Client: The target is an unassigned protein from Enterobacterales.

Target sequence: MKRIAILLILFFSTIVFAKPKSDNGDLKGLQELMITSKFAGMCGTIKQMATFQESTKMPGGDEFLQRFLTTEQARLGMNPQEFLEACQKSISAYTNYYNLTSDK

Starting nanobody sequence: QLQLVESGGGLVQAGGSLRLSCTASGFAFRMGWFRQGPGKEREFVASIHVITDLTYYADSVKGRFTISRDNAKNTLYLQMNSLKSEDTAVYYCAASKSFRSGRPLIEEGYDYWGKGTRVTVSS

Here is the predicted structure of the unmutated complex.
């Protein structure tokens, strides 16, 4: 058998595995991931700043954090309880995405 | 006006377990449990900061009691294990609507109080 036949078999196998994935499902999944990650990052930063203030007790820091949270919640159209729940949900969802390979 | 309603108190044998609940009518930055035993002043038991998830425990309950919170239900829990007769008290839920660093262990750090739930630990 000629060398050409062997190369064609390997070439077809490579092409089959290289086909791109589908479309609207991938785009919606990507959008959800991006929105969730951005919100989880904001919530994580607020938690880190609050933890830092809890330990340092900087003068004016408690008032700053309270006013900052109130302003951010108002800008997002959320009351404090809604904001807390959204943070918890987004962090949980982000953690699930982050751990996908770890579960295997 | 923030309202706090405790439940889950009752009579339990020494060495037993009990879970207290406190449902809040609104958001608070910090929630905690205090208790008042017969003839004693009210004392700190445990607290949790709702934003940071930092917890604090009185030495007398550390390792036996666990504070936790369900944010969706706006409910605070106190899991009490290995109960002793010294744990007999009225347990009060407390809350602060202000961000307050550094005052989780004292009554002055909390603005709102429940009516209390009675826990009796028998021999």
């Amino acid at each position: 058998m000629k060398r050409i036949a062997i190369l064609l078999i390997l070439f077809f196998s490579t092409i089959v595995f290289a086909k791109p994935k589908s479309d609207n499902g991938d785009l919606k999944g990507l959008q959800e991931l991006m929105i969730t990650s951005k919100f989880a990052g904001m919530c994580g930063t607020i938690k880190q700043m609050a933890t830092f203030q809890e330990s340092t007790k900087m003068p004016g820091g408690d008032e700053f954090l309270q006013r900052f949270l109130t302003t951010e919640q108002a800008r997002l159209g959320m009351n404090p309880q809604e904001f807390l729940e959204a943070c918890q949900k987004s962090i949980s969802a982000y953690t699930n995405y982050y751990n996908l390979t770890s579960d295997k | 006006q923030l309202q706090l309603v405790e439940s889950g108190g009752g009579l339990v044998q020494a060495g037993g377990s009990l879970r207290l609940s406190c449902t809040a009518s609104g958001f608070a930055f910090r929630m905690g449990w205090f208790r008042q035993g017969p003839g004693k002043e009210r004392e700190f038991v445990a607290s949790i900061h709702v934003i940071t998830d930092l917890t604090y425990y009185a030495d007398s309950v550390k390792g036996r009691f666990t504070i936790s919170r369900d944010n969706a239900k706006n409910t605070l829990y106190l899991q009490m294990n290995s109960l002793k007769s010294e744990d007999t008290a009225v347990y009060y839920c407390a809350a602060s609507k202000s961000f307050r660093s550094g005052r989780p262990l004292i009554e002055e750090g909390y603005d709102y109080w429940g009516k209390g739930t009675r826990v009796t630990v028998s021999s």

Consultant: Every effect comes from comparing predicted interfaces, so structures and outcomes alike are computed rather than measured.

Client: Numbering each chain sequentially, what does T52->S do in the binder?

Consultant: The predicted effect is positive, and this design becomes the parent sequence. T52 rests against the target's helical A50 and T51. Serine keeps A50, gives up T51 and hydrogen bonds to target E54. Binder H49 also gains contact with E54, and binder I51 with target A50 and L69, while binder N71 stops packing against target Q88. Removing a methyl group may let the loop settle closer.

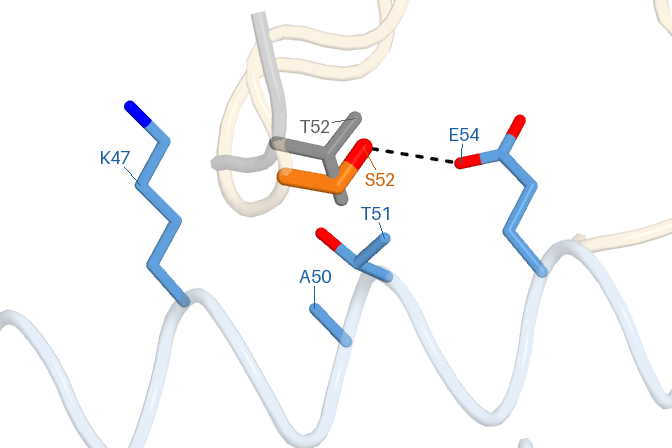
T52->S is shown near K47, A50, T51 and E54, with the old side chain gray, the new one orange and target residues blue. In every panel, a dashed line is a polar contact in that particular model; a bond that most other predictions lack is treated as absent in the text.

Client: What about H49->A?

Consultant: It is predicted to be tolerated, with no gain, so the parent sequence keeps H49. Histidine lies against target E54, which alanine hardly reaches, suggesting that this contact contributes little.

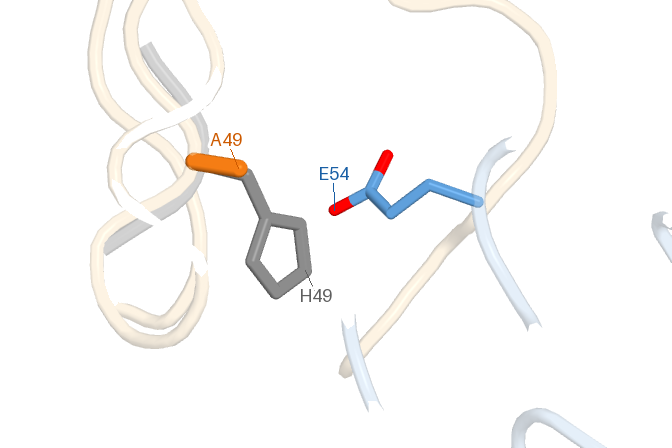
H49->A is shown beside target E54.

Client: How do L54->I and F99->W fare together?

Consultant: The pair is predicted to be advantageous, and both are carried forward. Binder I54 touches target T51 and E54, as leucine does. W99 retains phenylalanine's contacts with target A50, D62 and L65 and the backbone hydrogen bond to Q66, but packs against Q66 instead of Q53. Binder K97 gains a backbone hydrogen bond to Q66, and binder H49 loses its E54 packing. The larger ring may cover this helical surface better, though neither mutation is isolated.

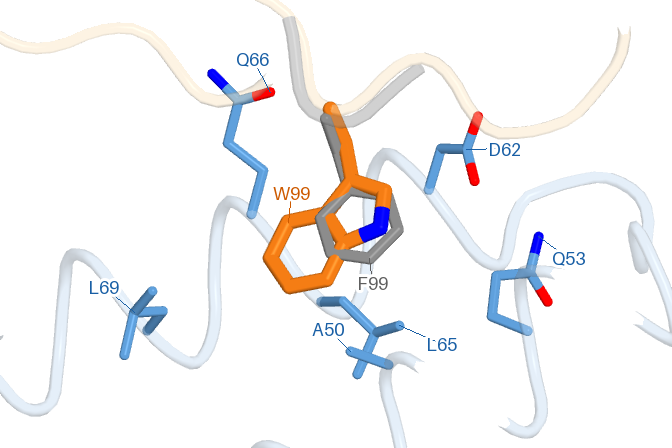
F99->W is shown among target A50, Q53, D62, L65, Q66 and L69.

Client: And S98->T?

Consultant: The predicted effect is neutral, and the parent sequence stands. Either residue only grazes target Q66, so the added methyl probably has little to engage. Binder K97 loses its backbone bond to Q66 at no evident cost.

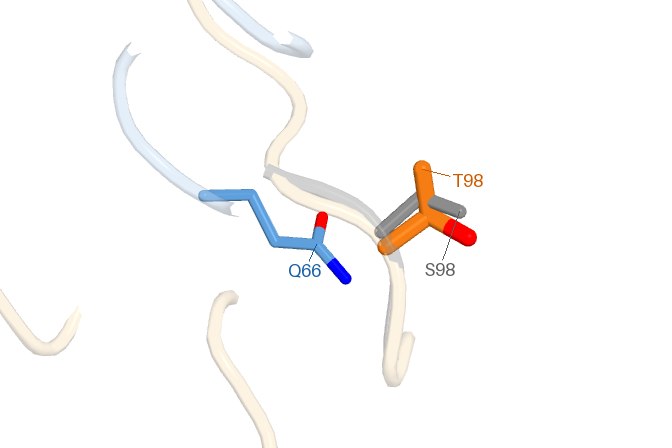
S98->T appears next to target Q66.

Client: What happens with I51->R and S101->Y?

Consultant: The predicted effect is strongly negative, so neither is kept. In the parent sequence, I51 sits against target A50 and L69, while S101 touches target Q53 and E54 and hydrogen bonds to D62. The variant cannot be placed reliably, leaving its contacts unknown. A charge on a nonpolar patch, a bulky ring in a small polar site, or both could be responsible.

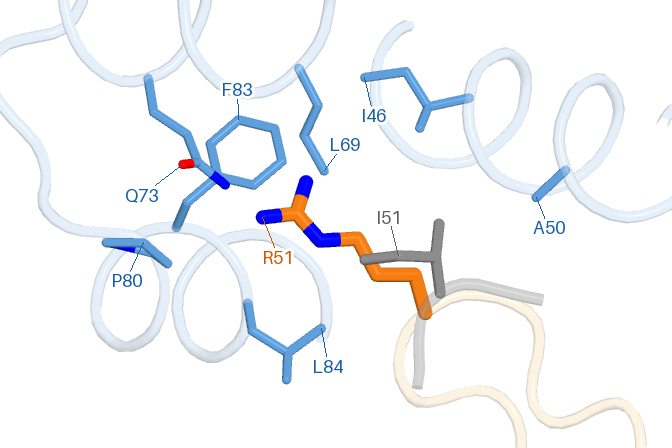
I51->R is overlaid on the parent's pose, near target I46, A50, L69 and F83.

Client: What do F27->R and F29->E do?

Consultant: They are predicted to be severely damaging and are dropped. Binder F27 leans on target P80, and F29 on target Q66 and L69, all in helices. No dependable binding arrangement emerges for the variant. Charged side chains are presumably poor substitutes for rings covering these largely nonpolar spots.

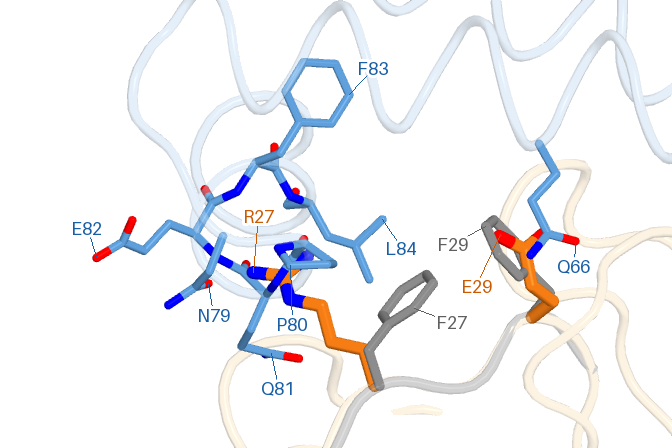
F27->R and F29->E are overlaid on the parent's pose, near target Q66, P80, Q81 and L84.

Client: How about S52->L with K97->V?

Consultant: This design has a large negative predicted effect, leaving the parent sequence unchanged. Binder S52 contacts target A50, and K97 makes a backbone hydrogen bond with target Q66, but the variant's placement is uncertain. Leucine may crowd A50, or the branched valine may shift the backbone; their effects cannot be separated.

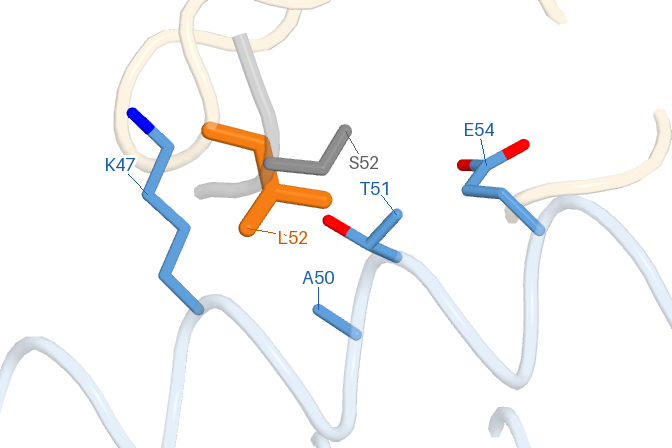
S52->L is shown with target K47, A50, T51 and E54.

Client: What comes of W99->L and R100->N?

Consultant: Together they are predicted to be damaging, and the design is set aside. Binder L99 keeps target D62, L65 and Q66 but loses A50. N100 makes a backbone hydrogen bond with target D62, whereas arginine only brushes D62 and E54. Binder S101 also loses its packing against target Q53. Leucine may be too small to span the surface that tryptophan covers.

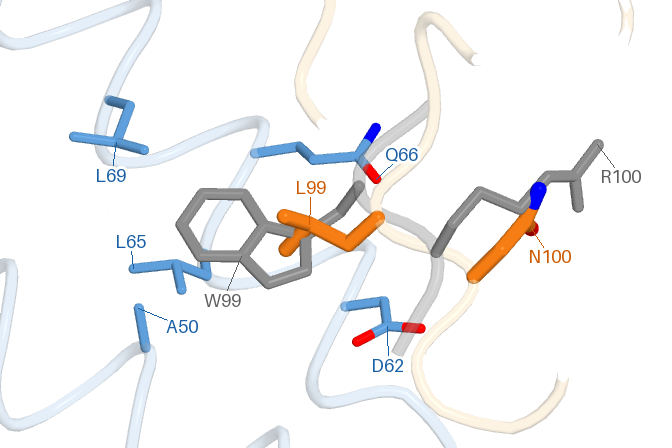
W99->L and R100->N appear among target A50, D62, L65, Q66 and L69.

Client: What does S52->T do in the current parent sequence?

Consultant: Its predicted effect is strongly negative, so serine stays. Both residues touch target A50, but with threonine, binder I51 loses its packing against A50 and binder D53 its packing against target K47. Serine is thus favored in both backgrounds, perhaps because the extra methyl displaces neighboring residues.

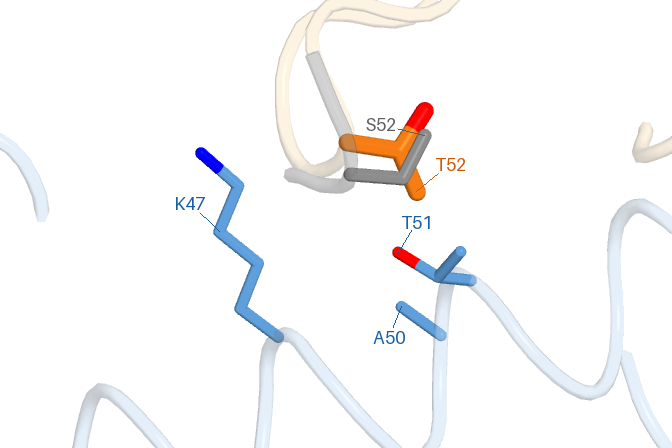
S52->T is shown beside target K47, A50 and T51.

Client: And F29->Y combined with S101->Y?

Consultant: The combination is predicted to be highly damaging and is not adopted. Binder Y29 keeps target Q66 but loses L69. Y101 retains the backbone bond to target D62, yet lacks serine's side-chain bond to it and the contacts with target Q53 and E54. Those losses make position 101 the likelier cause, though this design alone cannot show it.

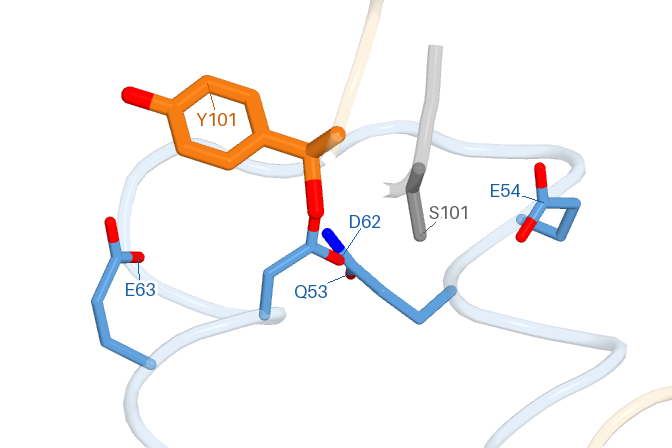
S101->Y is shown near target Q53, E54, D62 and E63.

Client: What about F29->Y with R100->N?

Consultant: The predicted effect is positive, and both mutations enter the parent sequence. Binder Y29 again touches target Q66 without L69. N100 replaces arginine's glancing contacts with a backbone hydrogen bond to target D62, and binder S101 gains a hydrogen bond to target Q53. Asparagine may help the loop align its polar groups, but neither mutation can take sole credit. Their success together suggests that W99->L and S101->Y drive the losses in the earlier pairings.

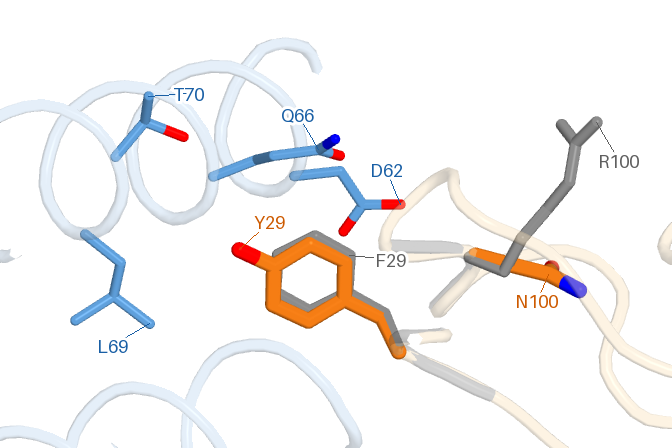
F29->Y and R100->N appear with target D62, Q66, L69 and T70.

Client: How do W99->F and N100->Y compare?

Consultant: They are predicted to be very damaging, so W99 and N100 remain. Like tryptophan, F99 touches target A50, D62, L65, Q66 and L69. Both positions keep their backbone hydrogen bonds, and binder Y29 even gains target L69. The contacts do not explain this result.

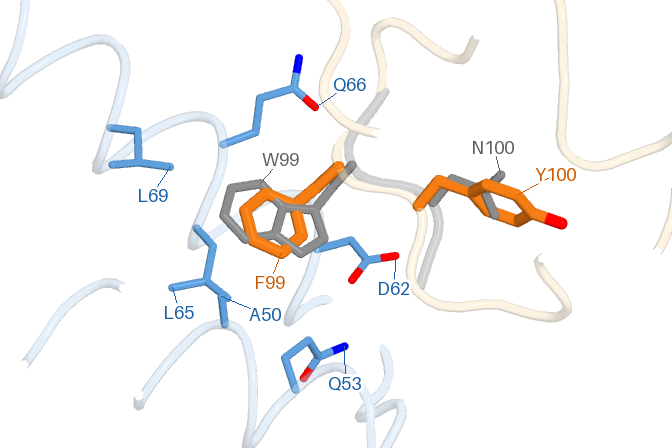
W99->F and N100->Y are shown among target A50, Q53, D62, L65, Q66 and L69.

Client: What follows from Y29->Q and H49->K?

Consultant: The predicted effect is sharply negative, and both are discarded. Binder Y29 rests on target Q66, while H49 scarcely meets target E54. The variant has no trustworthy pose. Since position 49 accepts alanine in an earlier design, losing the ring at 29 is a plausible cause, although a long, charged lysine could bring its own problems.

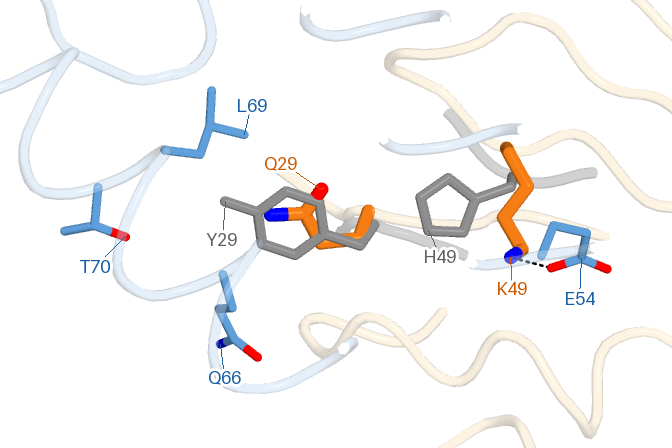
Y29->Q and H49->K are shown with target E54, Q66, L69 and T70.

Client: And L105->D?

Consultant: This mutation is predicted to be tolerated, but it is not carried forward. Neither residue makes a consistent target contact, which probably explains why the charge matters little. Binder S101 loses its hydrogen bond to target Q53 without an apparent penalty.

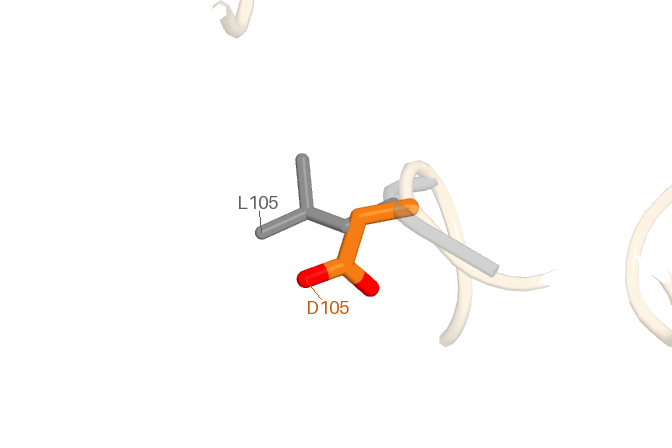
L105->D is shown with no target residue close enough to draw.

Client: What does S98->N do?

Consultant: Essentially no change is predicted, and the parent sequence keeps S98. Asparagine, like serine and threonine, only skims target Q66, so this position seems indifferent among these small polar residues.

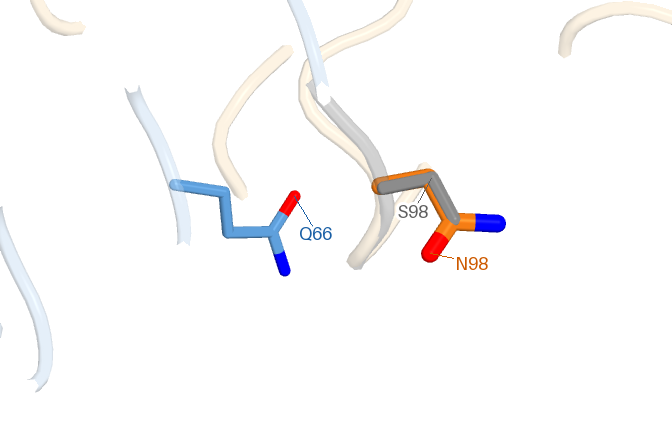
S98->N appears beside target Q66.

Client: How about Y29->R and Y56->L?

Consultant: A strongly negative effect is predicted, and neither is retained. Binder Y29 contacts target Q66, while Y56 both lies against target E54 and hydrogen bonds to it. The variant's position on the target is unresolved. Leucine cannot supply that side-chain bond, and arginine removes the ring at 29, so either could contribute.

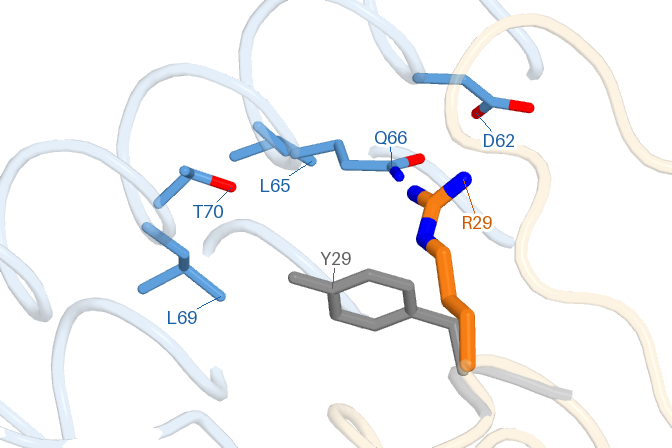
Y29->R is overlaid on the parent's pose, near target D62, L65, Q66, L69 and T70.

Client: Which design ranks highest overall?

Consultant: The one combining F29->Y, T52->S, L54->I, F99->W and R100->N. Relative to the start, the predicted effect is strongly positive, and its interface is modelled with confidence.

Its sequence is: QLQLVESGGGLVQAGGSLRLSCTASGFAYRMGWFRQGPGKEREFVASIHVISDITYYADSVKGRFTISRDNAKNTLYLQMNSLKSEDTAVYYCAASKSWNSGRPLIEEGYDYWGKGTRVTVSS

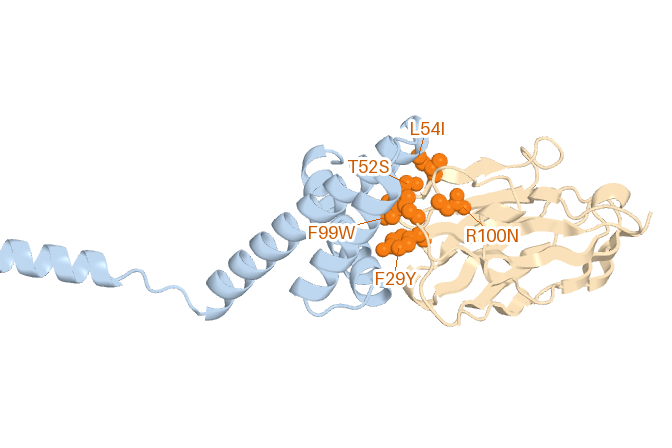
The whole complex is shown with the target pale blue, the binder pale orange and side chains that differ from the start as orange spheres.

Client: What does this target want from a binder?

Consultant: The predictions favor nonpolar packing across its helices, supported by polar bonds. Binder W99 spans target A50, D62, L65, Q66 and L69. Binder I51 shares A50 and L69, while I54 covers target T51 and E54. Aromatic residues at binder 27 and 29 meet target P80 and Q66, and binder V50 meets target L84.

Small serines are favored at binder 52, against target A50, and at 101, which joins the backbone bond from N100 in holding target D62. Binder R30 and D53 form salt bridges with target E54 and K47, and binder N71 hydrogen bonds to target Q81 and Q88, though no design varies these three. Binder Y56 adds a hydrogen bond to E54.

The clearest thing to avoid is threonine at binder 52. Paired mutations also argue, less directly, against bulk at 52 or 101, charge at 27, 29 or 51, a smaller side chain at 99, and losing the ring at 29 or 56. The predictions leave most freedom where the binder makes little contact, accepting threonine or asparagine at 98 and aspartate at 105.